# Mutations in a minibinder against riboflavin kinase

The target is riboflavin kinase: MTKRQLIVGSETIEAPYPLYLKGEITRGFGRGSRELGVPTANLPQDVADSVASVIDTGVYYGWARACHTDTVYPMVMSYGWNPYYKNEKRSAEVHLINKFPEDFYGEELRVIVLGYIRPELNYSSLDALIKDIMFDIEVSKHSLERENYLKYSKDDFLKN

The starting minibinder is: EYPIEELELIVNFNPGGDLGGVIDELKEEKKKAKNETRKEILHSAIKILSDSGDYEKYRDKFDKAAEKAEKERR

The predicted pose of the binder on its target:
């Protein structure tokens, strides 16, 4: 078992964070993953590309709000390669940490990225992959409870 | 067997890396599957994770098959 920490990132928020992203949800929240409390929304290609020179591929954490709701959620962002343009274009997949949200396809999503969790990793078993994904969710929740991170849940960017 | 929810999670939340062992597990589950809808889900997941091209095609197939399976369970 790899020993991972629940709190990652500096006590104070340092460059390049915060990163402010917004865009229309291009693929709705996952149907099955709603049962696990991790619905997924893909940000538009131009938004994913906008931070490609600022951050590397990997898993990130922060706050998110879908515009038709009043609730701000902890999120995990999977920042990877666009499957049609591997090694050329990025993809940004945001996972809201909440059970049973509505499908938000076509809604605007606002995201504040505040920290880095881990790089891309290799997996030899499905069970190992699932465990790491579920642990990423715990890392996001715990890391965001720190005062300097929690205050971004009330940031004006997420209110509009 | 892995529930649909976990299969959807890995096709949604995968920032990259070598998933050969995961793909091998899914192929074995597909061989054992008796339900055609489940075979379609597993086939589509394998294609998505193996980076076979046609991502939108197999993502659409996965989504439709998963929805059908959920309706059948209700």
């Amino acid at each position: 078992m790899t020993k991972r920490q629940l709190i990652v990132g500096s006590e104070t928020i340092e460059a390049p964070y915060p990163l402010y992203l917004k865009g229309e949800i291009t693929r709705g929240f996952g149907r099955g993953s709603r049962e696990l409390g991790v619905p997924t929304a893909n940000l538009p290609q131009d938004v994913a590309d906008s931070v490609a020179s600022v951050i590397d591929t990997g898993v990130y954490y922060g706050w998110a709000r879908a515009c038709h709701t009043d609730t701000v959620y902890p999120m995990v962002m999977s920042y990877g390669w666009n499957p049609y343009y591997k090694n050329e274009k990025r993809s940004a997949e945001v996972h809201l940490i909440n059970k049973f949200p509505e499908d938000f396809y076509g809604e605007e999503l606002r995201v504040i990225v505040l920290g880095y969790i881990r790089p891309e990793l290799n997996y030899s078993s499905l069970d190992a992959l699932i465990k790491d994904i579920m642990f990423d969710i715990e890392v996001s929740k715990h890391s965001l409870e720190r005062e300097n991170y929690l205050k971004y849940s009330k940031d004006d960017f997420l209110k509009n | 067997e892995y529930p649909i929810e976990e299969l959807e999670l890995i096709v949604n939340f995968n920032p990259g890396g070598d998933l050969g062992g995961v793909i091998d597990e899914l192929k074995e589950e597909k061989k054992k599957a008796k339900n055609e809808t489940r075979k379609e889900i597993l086939h589509s997941a394998i294609k998505i994770l193996s980076d076979s091209g046609d991502y939108e095609k197999y993502r659409d197939k996965f989504d439709k098959a998963a929805e059908k399976a959920e309706k059948e369970r209700r």

Every structure and every effect on binding described here comes from computation, and none from experiment.

1. The first round combines E8I, F13L, N14H and E56D. Binder Glu8 hydrogen bonds to the backbone of target Gly32, and Phe13 sits among the target's Val59, Val76, Ser78, His95, Ile133 and Asp136. Asn14 grazes target Ser78, while Glu56 forms a salt bridge with target Arg27 and rests on Tyr84. The variant comes out far behind the start in the prediction. It cannot be placed reliably on the target, so no contacts show which mutation is responsible.

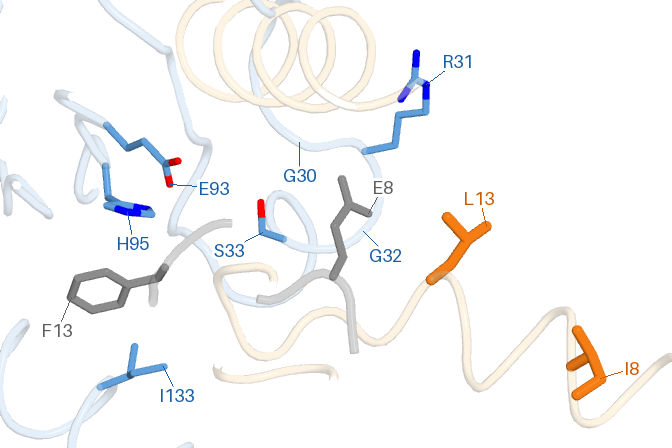
F13L and E8I near target Gly32, Ser33, His95 and Ile133, with old side chains in gray, new ones in orange and target residues in blue. Here and below, any dashes link polar atoms that lie close in one sampled model; the text counts only contacts that most of the models share.

2. Again from the start, Y2V shortens a binder side chain lying against target Leu126, and E56D shortens the partner of target Arg27. Predicted affinity decreases sharply, again without a dependable model of the complex. Both rounds so far include E56D, so aspartate may reach the arginine poorly, but losing the tyrosine could matter as much.

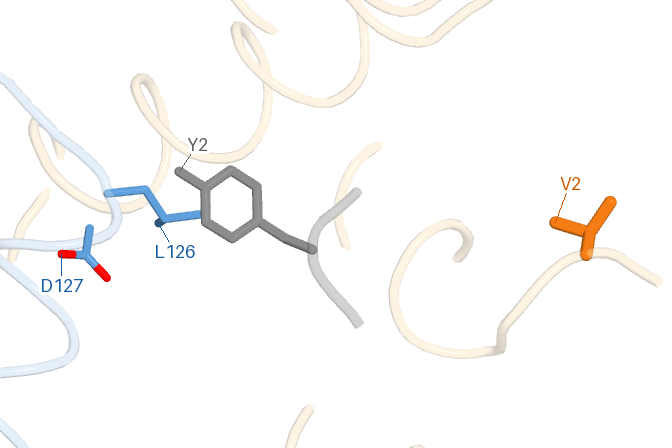
Y2V beside target Leu126 and Asp127.

3. D51G removes a binder loop side chain that makes a salt bridge with target Lys86. The modelled interaction gets stronger, and this becomes the working design. Gly51 only brushes target Pro83 and Tyr84, but binder Pro15 gains target Leu129 and Ile133, while Phe13 loses target Val59. Binder Tyr55 now meets target Arg27, and binder Arg59 leaves that like-charged neighbour. Glycine may let the binder settle in a way that is worth more than the salt bridge.

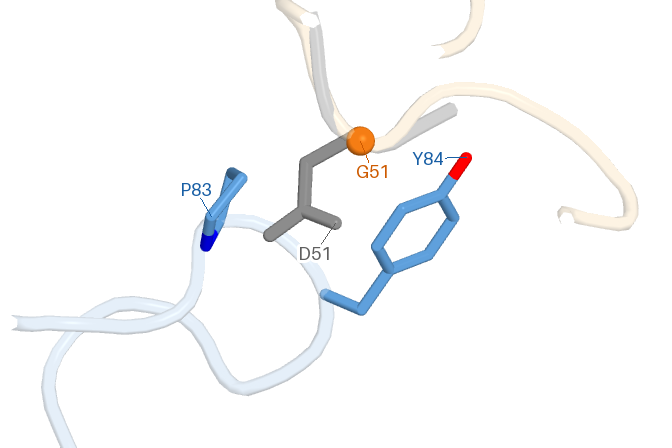
D51G with target Pro83 and Tyr84.

4. L9A and I10L change neighbours in binder helix 1, where Leu9 contacts target Ile130 and Ile133, and Ile10 contacts target Leu126, Leu129 and Ile130. The pair falls far behind the working design in the prediction. Ala9 makes only glancing contacts, and Leu10 keeps the two leucines but loses Ile130. Poorer coverage of this hydrophobic target helix is the likely cost, though the two effects cannot be separated.

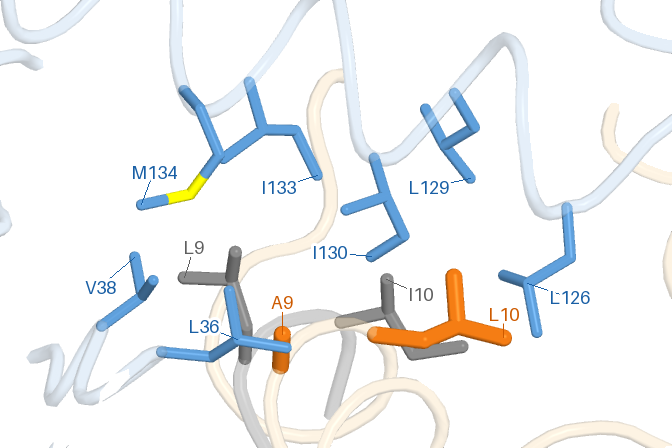
I10L and L9A with target Leu36, Leu126, Leu129, Ile130 and Ile133.

5. L9F enlarges the same leucine, and V22S puts a hydroxyl in binder helix 2, where valine lies against target Tyr123, Ser125 and Leu126. The modelled interaction gets much weaker. Phe9 touches target Ile133 and Met134 but not Ile130. Ser22 hydrogen bonds to the target backbone at Tyr123 and Ser125, and binder Leu26 picks up target Leu126. The ring may fit poorly, or the new hydrogen bonds may not repay the cost of taking serine out of water.

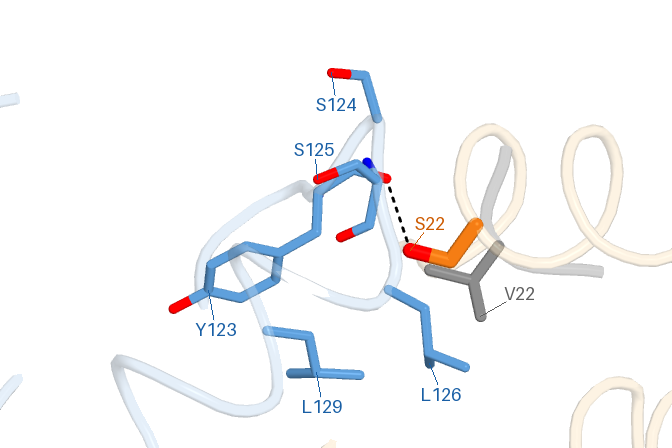
V22S with target Tyr123, Ser125 and Leu126.

6. I10V, F13L, E25D and E70A come together. Binder Ile10 lies on target Leu126, Leu129 and Ile130, and Phe13 on target Thr40, Val76, Met77, Ser78, His95 and Ile133. Glu25 touches target Ser125 and hydrogen bonds to the Leu126 backbone, while Glu70 has no consistent partner. Predicted affinity increases, and all four mutations join the working design. Val10 keeps the same partners, Leu13 retains target Ser78 and His95, Asp25 preserves the hydrogen bond, and Ala70 meets target Leu36. Binder Tyr2 also gains target Ile130 and a hydrogen bond to Asp127, although some contacts elsewhere lapse. Smaller side chains may seat the binder better, but none can be credited individually.

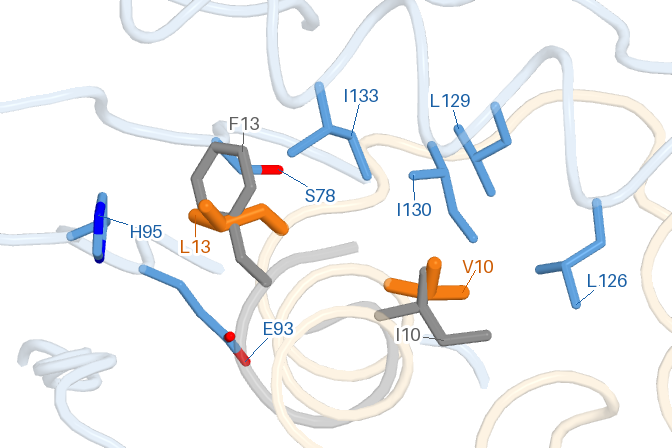
F13L and I10V with target Ser78, His95, Leu126, Leu129 and Ile130.

7. This round makes Y2V, L7I, Y55S and K71V. Binder Tyr2 engages target Leu126, Asp127 and Ile130, Leu7 skims target Leu126, Tyr55 rests on target Tyr84, and Lys71 touches target Glu35. The prediction puts the variant far behind. The binder sits differently, with Ile7 on target Leu126, Ser55 hydrogen bonded to target Asn98, and neither valine steadily engaged. Removing aromatic rings from separate parts of the interface plausibly undermines the earlier arrangement.

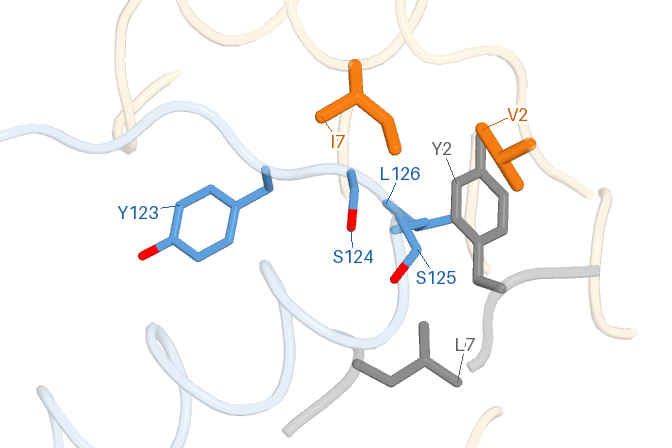
Y2V and L7I near target Tyr123 through Leu126.

8. Next are L13I, N14K, L26V and G51L. Binder Leu13 contacts target Ser78 and His95, and Leu26 contacts target Leu126. Asn14 just reaches target Ser78, as Gly51 does target Pro83 and Tyr84. There is a large decrease in predicted affinity, and no convincing placement emerges. Three of the mutations lie in loops, where new branching or bulk could disturb the backbone, but that is conjecture.

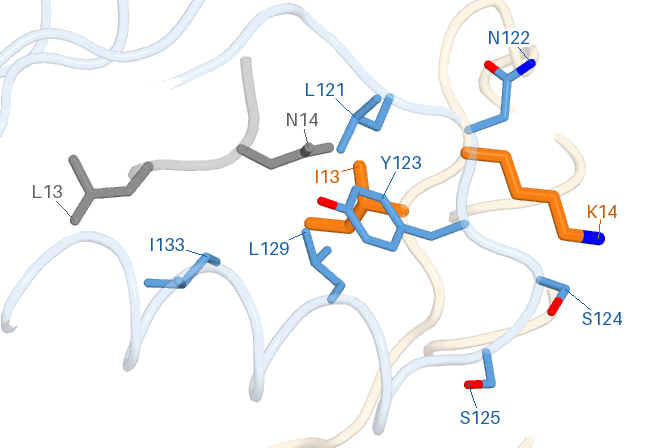
L13I and N14K with target Asn122, Tyr123, Leu129 and Ile133.

9. D18Y replaces a binder loop aspartate that lies against target Asn122 and uses its backbone to hydrogen bond with Asn122 and the backbone of Tyr123. The modelled interaction becomes far weaker. The binder adopts another position, in which Tyr18 merely grazes target Glu93. Although the old hydrogen bonds come from the main chain, the small, polar side chain may help shape the loop that presents them.

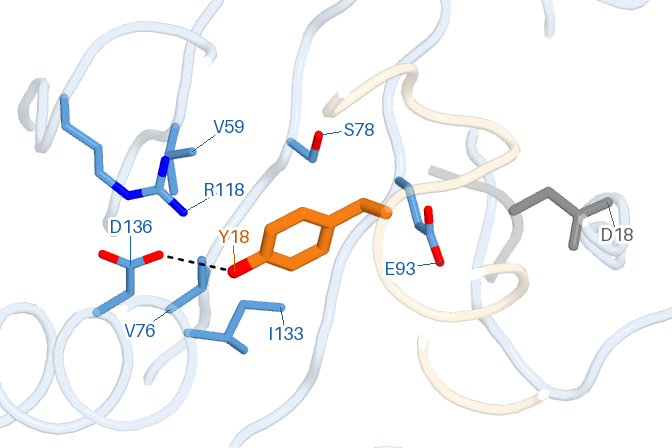
D18Y with target Val59, Ser78, Glu93 and Arg118.

10. G53K adds a side chain to a binder loop that brushes target Tyr84, and E67A trims a helix 4 glutamate lying against target Gly32 and Glu35. This pair comes out ahead in the prediction and is carried forward. Lys53 lies against target Tyr84, and binder Tyr55 gains target Asn82 and Pro83, though the backbones of binder Lys47 and Ser52 lose their hydrogen bonds to Tyr84. Ala67 has no regular partner. Better packing on the target loop, relief of repulsion from Glu35, or both could explain the gain.

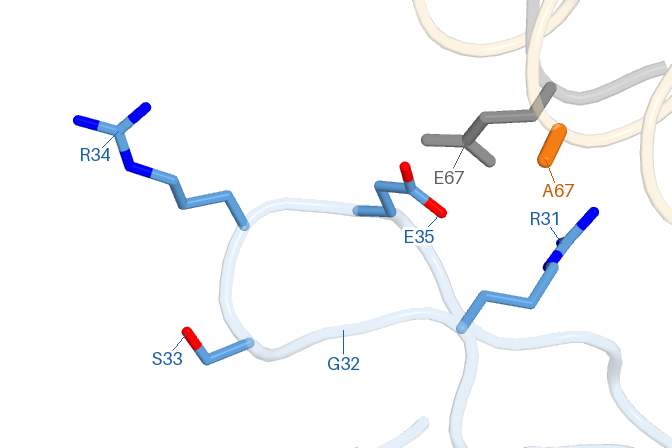
E67A beside target Arg31, Gly32 and Glu35.

11. D25V changes the binder aspartate that hydrogen bonds to the backbone of target Leu126, and A70F enlarges an alanine now only skimming target Leu36. Predicted affinity decreases steeply. Val25 still touches Leu126 but cannot make the hydrogen bond, and Phe70 hardly reaches target Ser33. Binder Pro15 also loses its backbone bond to target Trp81, and Tyr55 leaves target Asn82 and Tyr84. The aspartate probably caps the start of the target helix, although the added ring may share the blame.

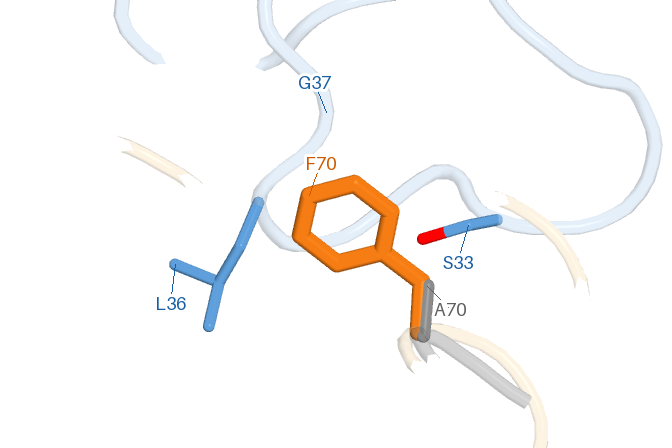
A70F with target Ser33, Leu36 and Gly37.

12. L9S, alone, puts a small polar residue where the binder's leucine now contacts target His95 and Ile133. The variant ends up far behind in the prediction. The binder is repositioned and Ser9 finds no lasting contact, which suggests that burying this leucine helps hold helix 1 on the target.

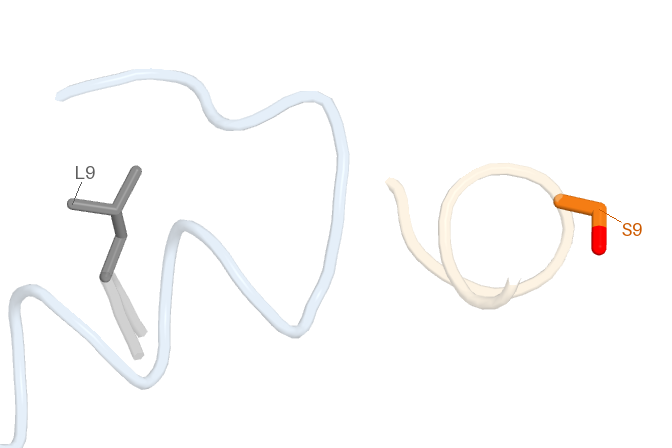
Close-up of L9S in the binder.

13. E6R reverses the charge of a binder residue touching target Ile130, while V22K replaces the valine nestled among target Tyr123, Leu126 and Leu129. The modelled interaction weakens greatly, with no trustworthy structure to inspect. Lysine would seem ill suited to that largely nonpolar site, as serine may be in round 5, but each comes with a second mutation.

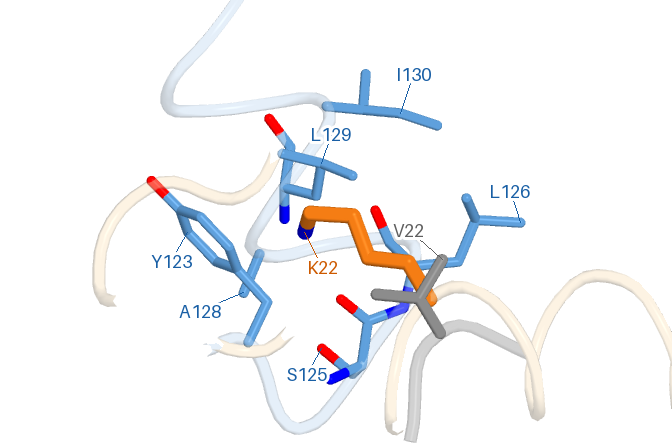
V22K with target Tyr123, Leu126 and Leu129.

14. Y2I removes the binder ring that covers target Leu126 and Ile130 and hydrogen bonds to Asp127. It comes with G20M, at a helix 2 position with no stable target contact. Predicted affinity decreases by a wide margin, and the binder's placement is uncertain. Isoleucine cannot supply the tyrosine's hydrogen bond, though methionine might also disturb the binder's own fold.

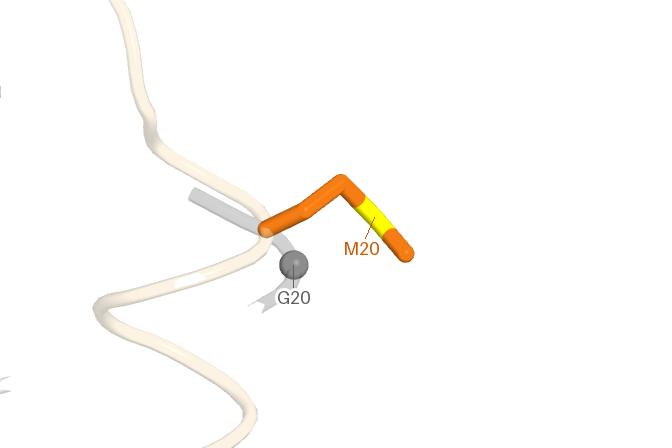
Close-up of G20M in the binder.

15. N12D and P15Y alter the end of binder helix 1 and the following loop. Asn12 hydrogen bonds to target Thr40 and touches Glu93. Pro15 fits against target Gly58, Val59 and Glu120, with a main-chain hydrogen bond to Trp81. In the prediction, the variant comes out far behind. The complex rearranges, leaving Asp12 unengaged and Tyr15 against target Val59, Ser78, Leu129 and Ile133, its backbone bonded to Ser78. A negative charge near Glu93 and the loss of proline's rigidity are both plausible causes.

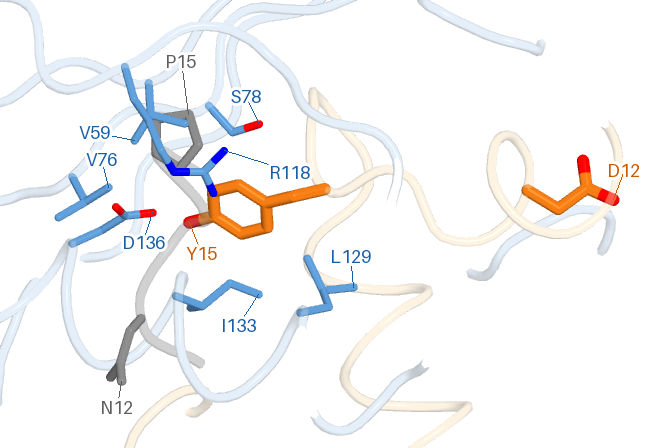
P15Y and N12D with target Val59, Ser78, Leu129 and Ile133.

16. L9K offers a long, charged side chain in place of the binder leucine on target His95 and Ile133. A much weaker modelled interaction results. The binder shifts, and Lys9 has no steady partner. Lysine's aliphatic stretch apparently cannot stand in for leucine, probably because its charge is costly to bury.

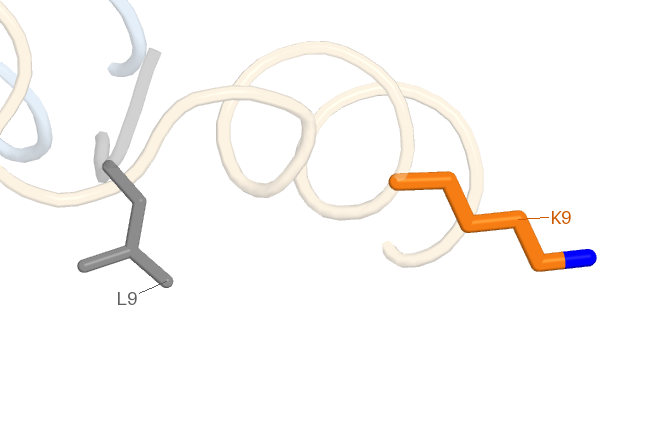
Close-up of L9K in the binder.

17. D18L puts an aliphatic residue at the binder loop position that pairs with target Asn122 and Tyr123. Predicted affinity decreases markedly. The binder docks differently, with Leu18 only brushing target Phe29 and Glu93. Tyrosine and leucine each fare badly as single mutations, which strengthens the inference that aspartate supports this backbone pairing.

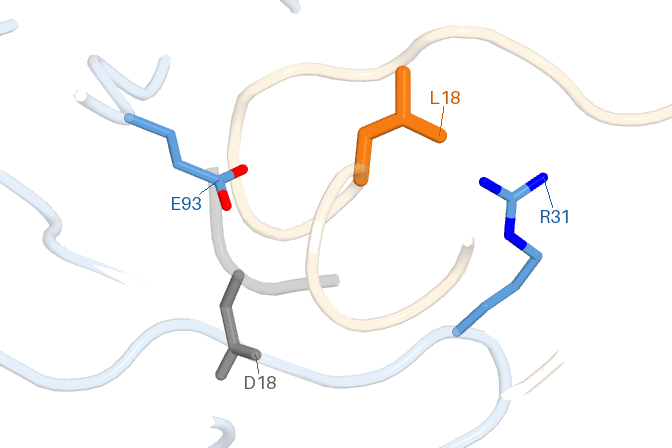
D18L with target Arg31 and Glu93.

18. Y2R replaces the binder tyrosine on target Leu126, Asp127 and Ile130, and P15N replaces the proline beside target Gly58, Val59, Trp81 and Glu120. The prediction leaves this pair far behind the working design. In an altered arrangement, Arg2 makes no consistent contact, and Asn15 only skims target residues including Ser78, Tyr123 and Leu129. Lost aromatic packing or a looser loop could account for it.

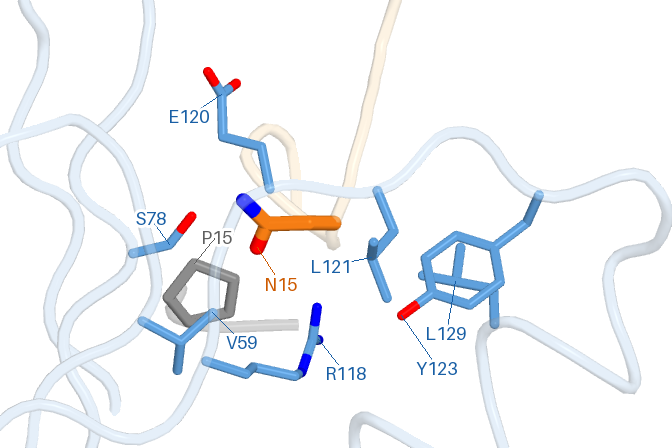
P15N with target Val59, Ser78, Tyr123 and Leu129.

19. E8I replaces a binder glutamate that now only grazes target Arg31 and Val38, and A67E restores glutamate where alanine has no steady contact. The modelled interaction gets stronger, and both mutations are kept. Ile8 lies against target Ser33 and Val38, and Glu67 forms a salt bridge with target Arg31. Binder Tyr55 gains a hydrogen bond to target Asn82 and Arg73 reaches target Leu36, while Leu13 loses target Ile133. Either mutation may drive the gain. Glu67 now has an opposite charge beside it, whereas before round 10 it lies near target Glu35, so its value probably depends on its surroundings. E8I also appears in round 1, a reminder that a poor combination says little about each member.

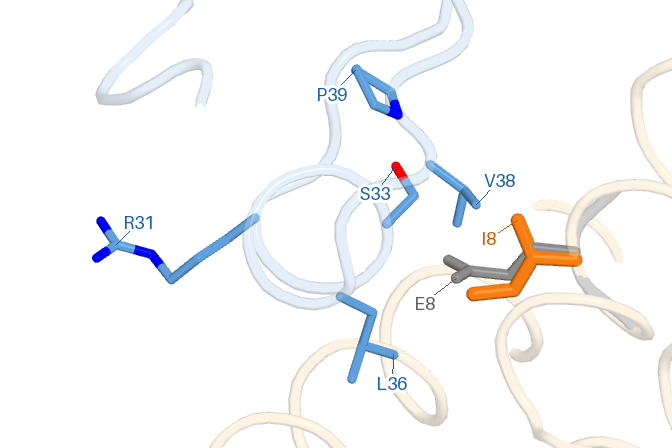
E8I with target Arg31, Ser33 and Val38.

The design from round 19 is the best overall, far ahead of the start in the prediction. It carries E8I, I10V, F13L, E25D, D51G, G53K and E70A.

Its sequence is: EYPIEELILVVNLNPGGDLGGVIDDLKEEKKKAKNETRKEILHSAIKILSGSKDYEKYRDKFDKAAEKAAKERR

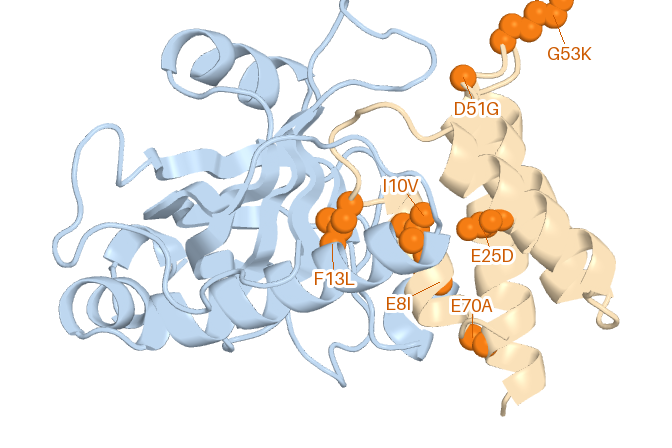
The whole final complex, with the target in pale blue, the binder in pale orange and side chains that differ from the start as orange spheres.

Against this target, the predictions favor hydrophobic coverage of the helix bearing Leu126, Leu129, Ile130 and Ile133, supplied by binder Tyr2, Leu9, Val10, Val22 and Leu26. The evidence is clearest for Leu9, where serine or lysine alone is very costly, and variants with alanine or phenylalanine also fall far behind. Tyrosine at position 2 and a compact nonpolar residue at 22 appear preferred, though neither is changed in isolation. Medium aliphatic side chains suit binder positions 8 and 13, beside target Val38 and His95 respectively.

Around that core, the predictions favor short polar residues and a preserved loop shape: binder Asp18 at target Asn122 and Tyr123, and, less certainly, Asn12 at target Thr40, Pro15 at target Trp81, and a carboxylate at position 25 for the backbone of target Leu126. At the rim, glycine is preferred to aspartate at binder position 51, Lys53 and Tyr55 cover target Tyr84, and Glu67 fits when it can pair with target Arg31. The changes to avoid are polar or charged residues in the hydrophobic core, bulky hydrophobic residues at position 18, and combinations that remove the binder's interface tyrosines or its loop proline.